Q: How does a binder grip a helical surface where leucine, methionine and tryptophan lie among many charged side chains? That is the problem posed by the nucleotide exchange factor GrpE from the Parcubacteria group.

The target sequence is: MSEQFKGEKGPASENLEDQKHRELQEAMDEEDRIMREIDNVLASTQDKAEAEKIVLEKLAPLMDEAMKKSSEALRVWLDTMREASERERKELNDMEKDLGKE

The starting design, an 89-residue minibinder, is: MRRLRIALLVLELALDILEILLDAQERAEDEEEEEEEEEEEDEDVQEAVEALYDSRRGTPGSPGHVGVILEEFVAFLRAPGRKRRFRFR

The predicted pose of the binder on its target:
């Protein structure tokens, strides 16, 4: 059952939380793509020493960068969710004050 | 309103716990003192997050935000590079 609401009308109506969620998903997808390329090089290159050299010199730095980006994207998304929660709580407090004044 | 206020508190608590676990995971990934100890710490963090995730499944009326956050955090921890500990580092 995948009826969760992740921006029904598309990107134009996307709020910040959904934007950062999508950016995290994109960062994790890129990380996965690089890992698959590493696996492909290791599987398709007959010379194991050459395959390891390619991975160490080209793909590992890209993988490290992708992991840093996905970690940062996760932190940003968690911060965004925290800020949204704090905003909702402030709105509840303001609502209670308004009710008390009436 | 009490129900919504409680849901927000639970969400904020979950976020606090996940930030602590994320810090622990990143510290274990960056430290190079003892590889054997690092593996134990990584598995402890992953086990804690999965237990938190399983606990959410048993809670009636859990906010959708908490579930989404836990699901993405579990996916983050299970990413191939993090799960396998890089042999080429």
């Amino acid at each position: 059952m995948s009826e969760q609401f992740k921006g029904e009308k598309g990107p134009a109506s996307e709020n910040l939380e959904d934007q950062k969620h999508r950016e995290l998903q994109e960062a994790m997808d890129e990380e996965d793509r690089i890992m698959r390329e590493i696996d492909n090089v290791l599987a398709s290159t007959q010379d194991k020493a050459e395959a390891e050299k390619i991975v160490l010199e080209k793909l590992a730095p890209l993988m490290d960068e992708a992991m840093k980006k996905s970690s940062e994207a996760l932190r940003v998304w968690l911060d965004t969710m925290r800020e949204a929660s704090e905003r909702e709580r402030k709105e509840l407090n303001d609502m209670e004050k308004d009710l008390g004044k009436e | 309103m009490r129900r919504l206020r409680i849901a927000l508190l639970v969400l904020e608590l979950a976020l606090d716990i996940l930030e602590i676990l994320l810090d622990a995971q990143e510290r274990a990934e960056d430290e190079e003192e003892e590889e054997e100890e690092e593996e134990e710490e990584d598995e402890d963090v992953q086990e804690a997050v999965e237990a938190l995730y399983d606990s959410r499944r048993g809670t009636p009326g859990s906010p959708g935000h908490v579930g989404v956050i836990l699901e993405e955090f579990v996916a983050f921890l299970r990413a191939p590079g993090r799960k396998r500990r890089f042999r080429f580092r």

A: In general, it must cover the oily groups while giving a partner to any charge it shields from water. All structures and outcomes here are predictions from models, untested by experiment. Each mutant is built on the baseline, the best design so far, and compared with it.

Q: What does Asp16Gln do in the binder's first helix?

A: Asp16 forms a salt bridge with target Arg82. The mutation is predicted to weaken binding, and the mutant has no reliable pose. Glutamine can hydrogen-bond but is neutral, so the lost charge is a likely cause.

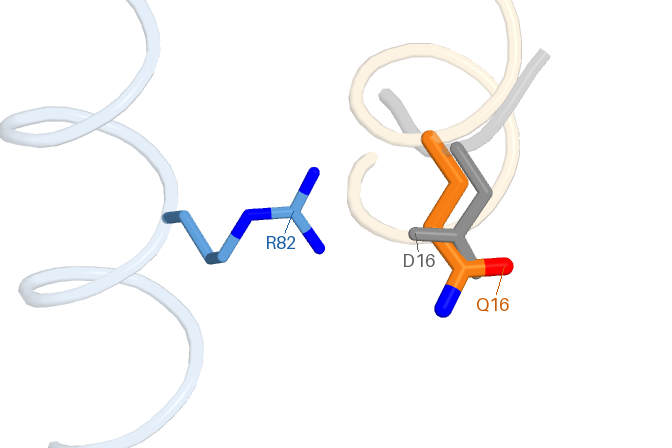
Asp16Gln beside target Arg82, with the old side chain gray, the new one orange and the target residue blue. The close-ups each come from a single predicted structure, whose polar contacts are dashed; the text follows the consensus of the predictions, so the two can differ.

Q: What about Arg5Tyr + Leu15Phe, in the same helix?

A: Arg5 touches target Leu92, hydrogen-bonds to Asn93 and pairs with Glu96, while binder Leu15 rests against target Leu78, Met81 and Arg82. Together the mutations are predicted to weaken binding. The new contacts are uncertain; either a lost salt bridge or crowding by phenylalanine could be responsible.

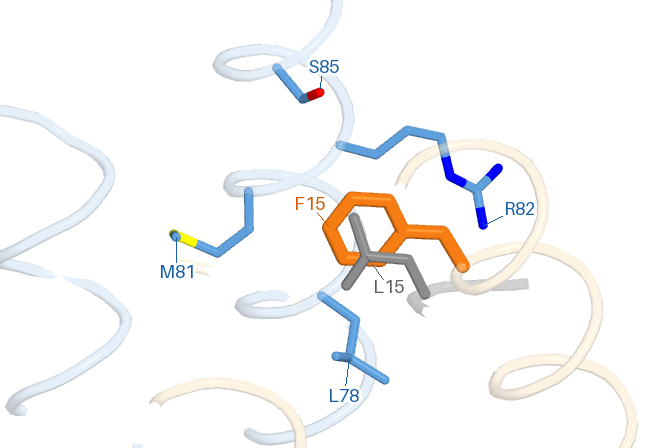
Leu15Phe with target Leu78, Met81, Arg82 and Ser85.

Q: And Leu8Phe alone?

A: Leu8, also in the first helix, lies against target Glu88 and Arg89. Weaker binding is predicted, with no dependable placement of the binder. A rigid ring may fit between those long side chains less easily than leucine.

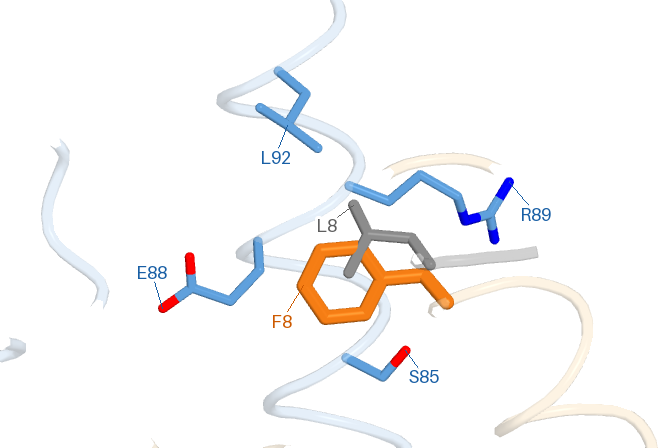
Leu8Phe among target Ser85, Glu88, Arg89 and Leu92.

Q: How does Asp16Val + Gly81Asp fare?

A: Asp16 pairs with target Arg82, and Gly81, in the binder's fourth helix, grazes target Glu31, Met35 and Met63. This combination is predicted to weaken binding and leaves the pose unresolved. Valine cannot form the salt bridge, and the new aspartate might repel Glu31, but their effects cannot be separated.

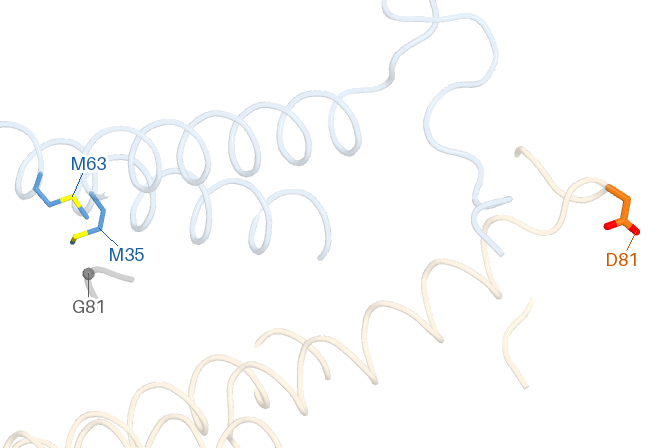
Gly81Asp, overlaid on the baseline pose, near target Met35 and Met63.

Q: What happens with Glu12Ser?

A: From the first helix, Glu12 hydrogen-bonds to target Ser85 and forms a salt bridge with Arg89. Serine is predicted to weaken binding. No trustworthy structure emerges, but a short, neutral side chain presumably cannot replace that charge pair.

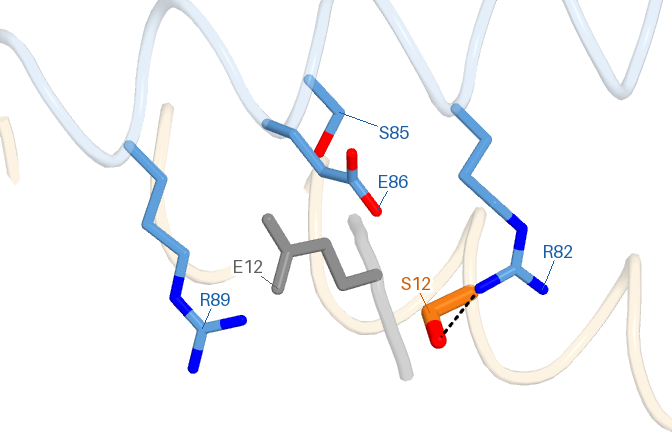
Glu12Ser with target Arg82, Ser85, Glu86 and Arg89.

Q: And Arg5Tyr + Leu11His?

A: Arg5 engages target Leu92, Asn93 and Glu96, whereas Leu11, in the binder's first helix, only brushes target Ser85. The pair is predicted to weaken binding greatly, and its geometry is uncertain. Both mutants containing Arg5Tyr lose ground, which suggests that the arginine matters, though neither isolates it.

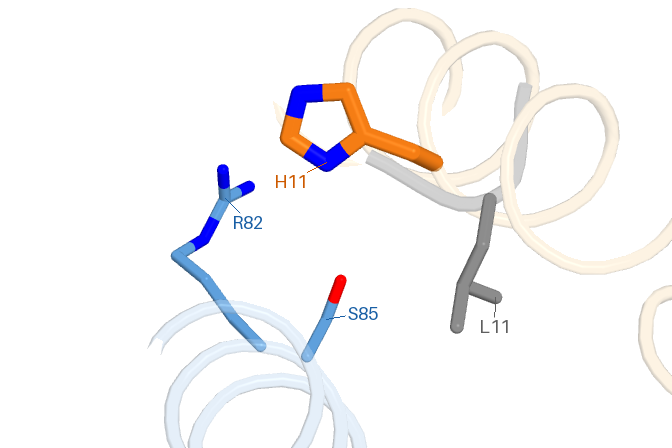
Leu11His, overlaid on the baseline pose, near target Arg82 and Ser85.

Q: What does Glu12Trp do?

A: It replaces the partner of target Ser85 and Arg89, and is predicted to weaken binding. The new contacts cannot be assigned reliably. With both a small and a large neutral residue falling short, the missing carboxylate looks like the common cause.

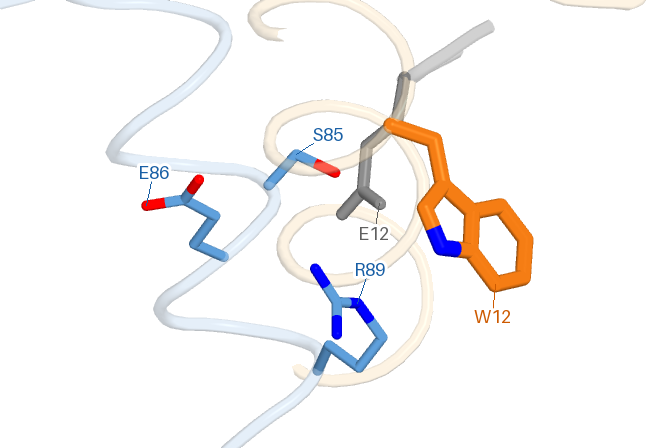
Glu12Trp, overlaid on the baseline pose, with target Ser85, Glu86 and Arg89.

Q: What about His65Arg, in the third helix?

A: His65 sits against target Met81. Arginine is predicted to strengthen binding, so this mutant becomes the baseline. Arg65 keeps the Met81 contact and adds a salt bridge with target Glu88. Its length probably lets it cover the methionine while carrying a positive charge out to the acid.

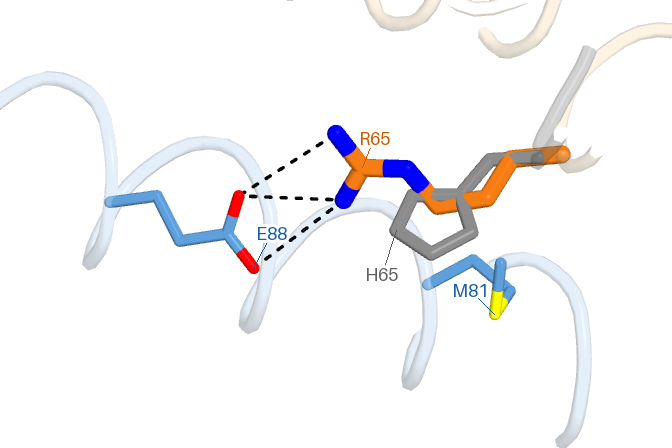
His65Arg with target Met81 and Glu88.

Q: How does Leu11Met compare with that baseline?

A: Leu11 now rests on target Ser85. Predicted binding is essentially unchanged, so leucine stays. Met11 only skims target Met81 and Ser85, and a few contacts shift elsewhere. One hydrophobic side chain seems able to stand in for the other.

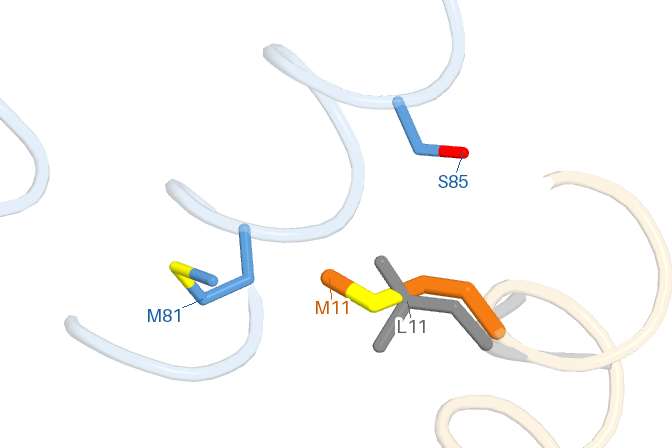
Leu11Met beside target Met81 and Ser85.

Q: And Leu11Ser?

A: Starting from the same contact with target Ser85, this mutation is predicted to weaken binding. Serine hardly reaches Ser85, but that is also true of methionine, so the contacts do not explain the difference. Leucine and methionine may support the binder's helix better.

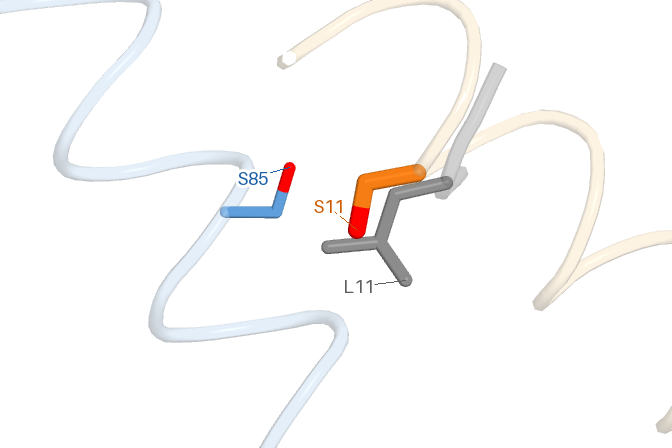
Leu11Ser beside target Ser85.

Q: What does Phe73Trp do?

A: Phe73, in the third helix, nestles against target Leu74 and Leu78. The prediction is a large weakening of binding, without a credible pose. Tryptophan's double ring may be too bulky for this hydrophobic patch.

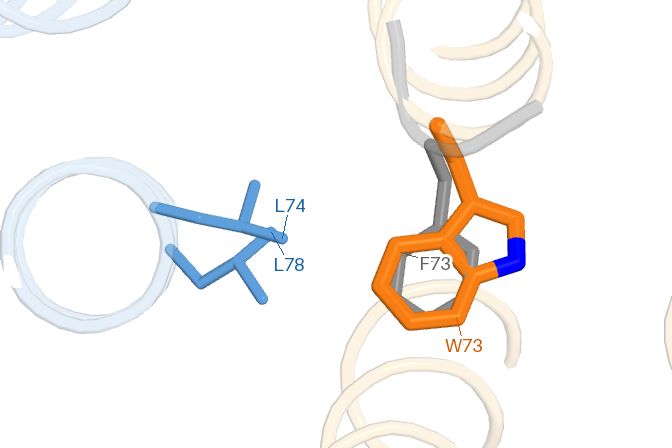
Phe73Trp with target Leu74 and Leu78.

Q: What about Arg65His + Phe73Thr?

A: Arg65 contacts target Met81 and Glu88, and binder Phe73 covers target Leu74 and Leu78. Changing both is predicted to weaken binding. His65 merely grazes target Asp18 and His21, while binder Thr73 retains only Leu74 of the two leucines. Reduced hydrophobic cover may contribute, but undoing His65Arg could itself explain the result.

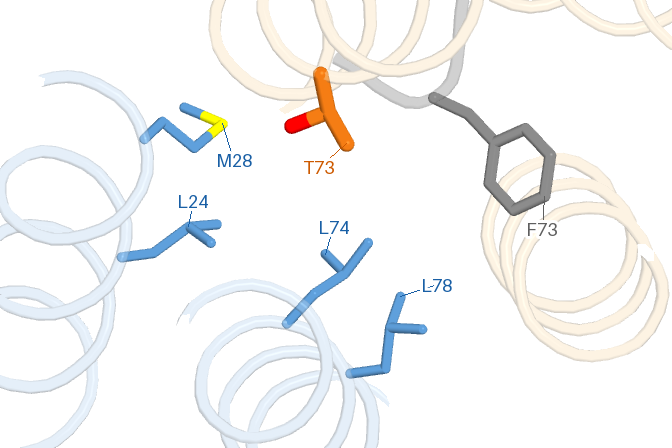
Phe73Thr with target Leu24, Met28, Leu74 and Leu78.

Q: How does Glu12Asp fare?

A: Glu12 has both packing and polar contacts with target Ser85 and Arg89. Aspartate is predicted to leave binding about the same, and is not carried forward. It loses the packing but keeps the hydrogen bond and salt bridge. Set beside serine and tryptophan, this suggests that charge matters more here than length.

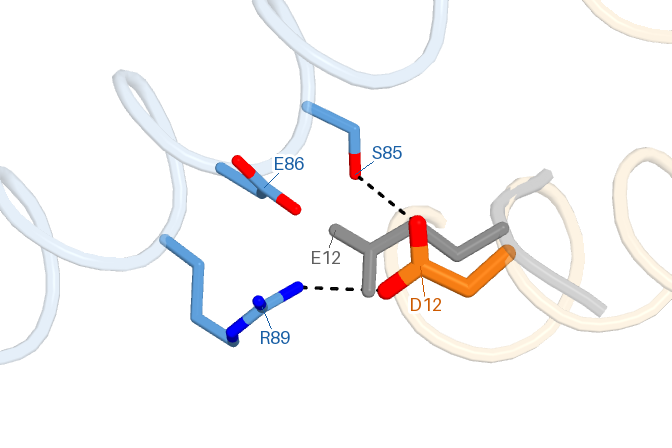
Glu12Asp with target Ser85, Glu86 and Arg89.

Q: And Glu26Asp + Phe76Val?

A: Glu26, in the first helix, hydrogen-bonds to target Ser71 and pairs with target Arg75. Phe76, in the binder's third helix, lies across target Ser70, Ser71 and Leu74. Binding is predicted to weaken sharply, with no clear pose. Both side chains shrink and may no longer span the gap, though either could dominate.

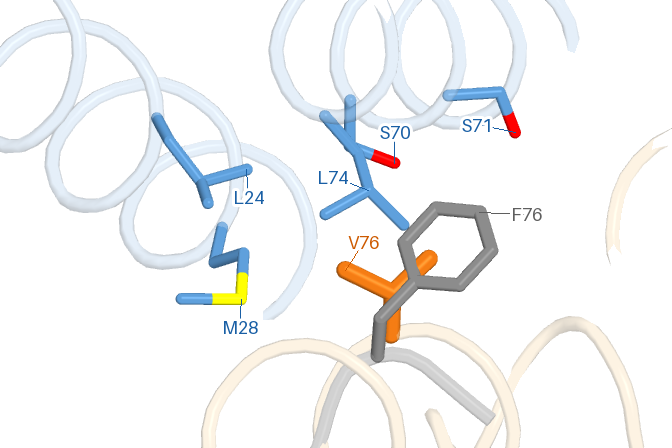
Phe76Val with target Leu24, Met28, Ser70, Ser71 and Leu74.

Q: What happens with Ala75Arg?

A: Ala75, in the third helix, scarcely reaches target Met28. The mutation is predicted to strengthen binding and joins the baseline. The binder's new Arg75 lies along target Met28 and forms salt bridges with Asp29 and Asp32. As at binder position 65, arginine appears to suit a methionine with acids nearby.

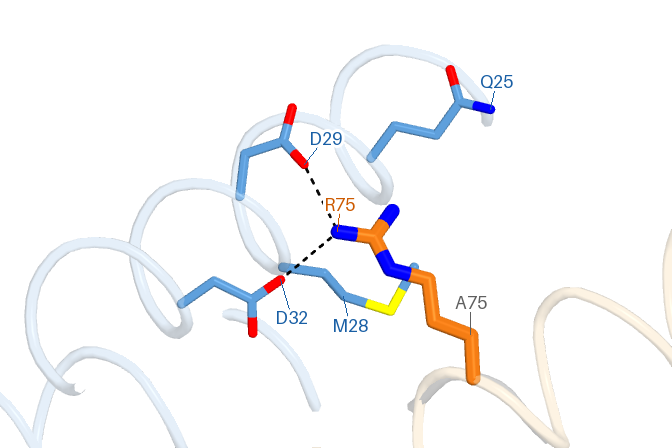
Ala75Arg with target Gln25, Met28, Asp29 and Asp32.

Q: What about Leu15Ile + Glu26Leu?

A: Leu15 touches target Leu78, Met81 and Arg82, while binder Glu26 bonds to target Ser71 and Arg75. Stronger binding is predicted, and both mutations enter the baseline. Ile15 keeps the same neighbors, and Leu26 rests on target Ser71, giving up the hydrogen bond and salt bridge. The contacts do not readily explain the gain. A better fit or a lower cost of shedding water is possible, but neither mutation can be credited alone.

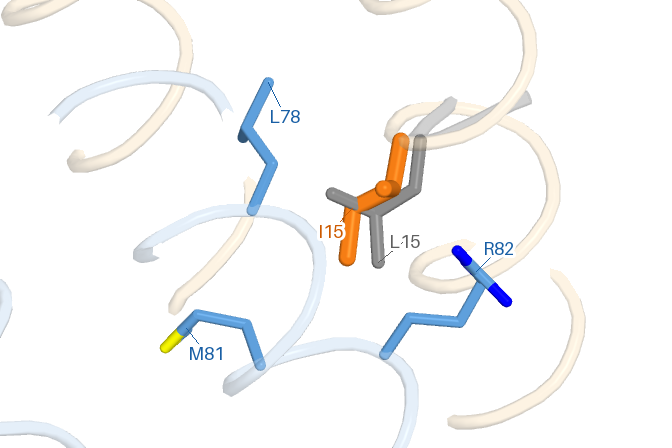
Leu15Ile with target Leu78, Met81 and Arg82.

Q: How does Glu72Thr + Ala79Ile do?

A: Glu72, in the third helix, hydrogen-bonds to target His21 and Gln25 and leans on Trp77. Ala79, in a binder loop, lightly touches target Glu31. The pair is predicted to weaken binding. Thr72 keeps the bond to target His21 and contacts Leu24 and Trp77, while binder Ile79 meets target Met28 and Glu31. The added packing may not make up for position 72's lost bond to Gln25, although the isoleucine could also be at fault.

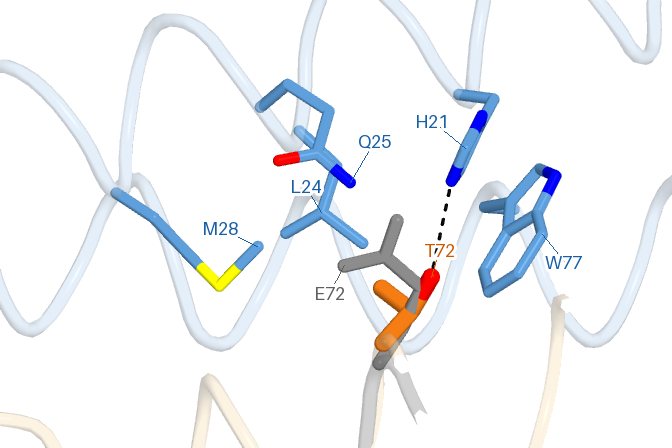
Glu72Thr with target His21, Leu24, Gln25, Met28 and Trp77.

Q: And Ile69Leu?

A: Ile69, in the third helix, contacts target Trp77, Leu78 and Met81. No appreciable change in binding is predicted, so isoleucine stays. Leucine keeps Trp77 and Leu78 but loses Met81, while binder Arg65 gains a salt bridge with target Glu17. Such shifts may roughly cancel.

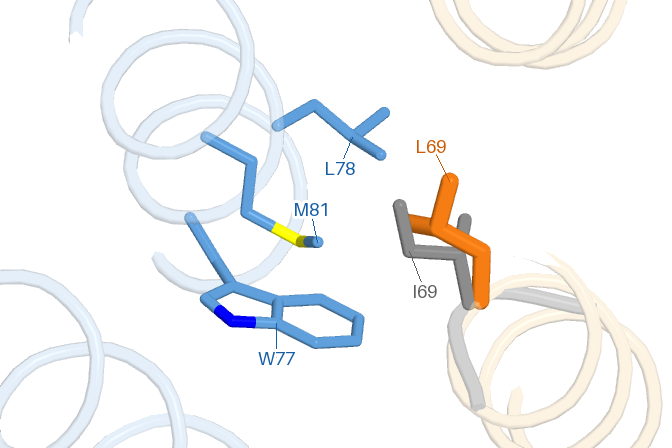
Ile69Leu with target Trp77, Leu78 and Met81.

Q: Which design is best overall?

A: The one carrying Leu15Ile + Glu26Leu + His65Arg + Ala75Arg. It is predicted to bind far more strongly than the start, and its interface is modelled with confidence.

Its sequence is: MRRLRIALLVLELAIDILEILLDAQLRAEDEEEEEEEEEEEDEDVQEAVEALYDSRRGTPGSPGRVGVILEEFVRFLRAPGRKRRFRFR

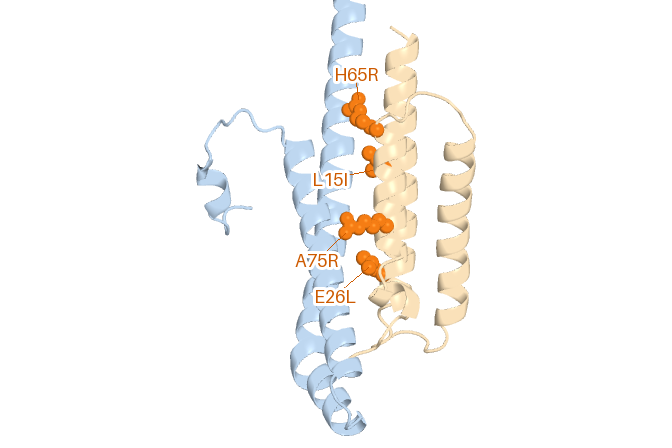
The whole final complex, with the target pale blue, the binder pale orange and the side chains that differ from the start as orange spheres.

Q: So what does this target want from a binder?

A: The predictions favor a hydrophobic center, with binder Ile15, Leu22, Val68, Ile69, Phe73 and Phe76 covering target Leu74, Trp77, Leu78 and Met81. Around it they favor matched charges: acids at binder positions 12 and 16 facing target Arg89 and Arg82, and probably arginine at position 5 facing target Glu96. The clearest single gains come from arginines at binder positions 65 and 75, each touching a target methionine and reaching one or two acids. Not every salt bridge appears necessary, since leucine at position 26 is favored when paired with isoleucine at 15.

The predictions tolerate the conservative swaps Leu11Met, Glu12Asp and Ile69Leu. They disfavor neutral replacements for the binder's acids at 12 and 16, serine at 11, and the added aromatic bulk of phenylalanine at 8 or tryptophan at 73. Shortening the side chains at 26 and 76 together is also strongly disfavored.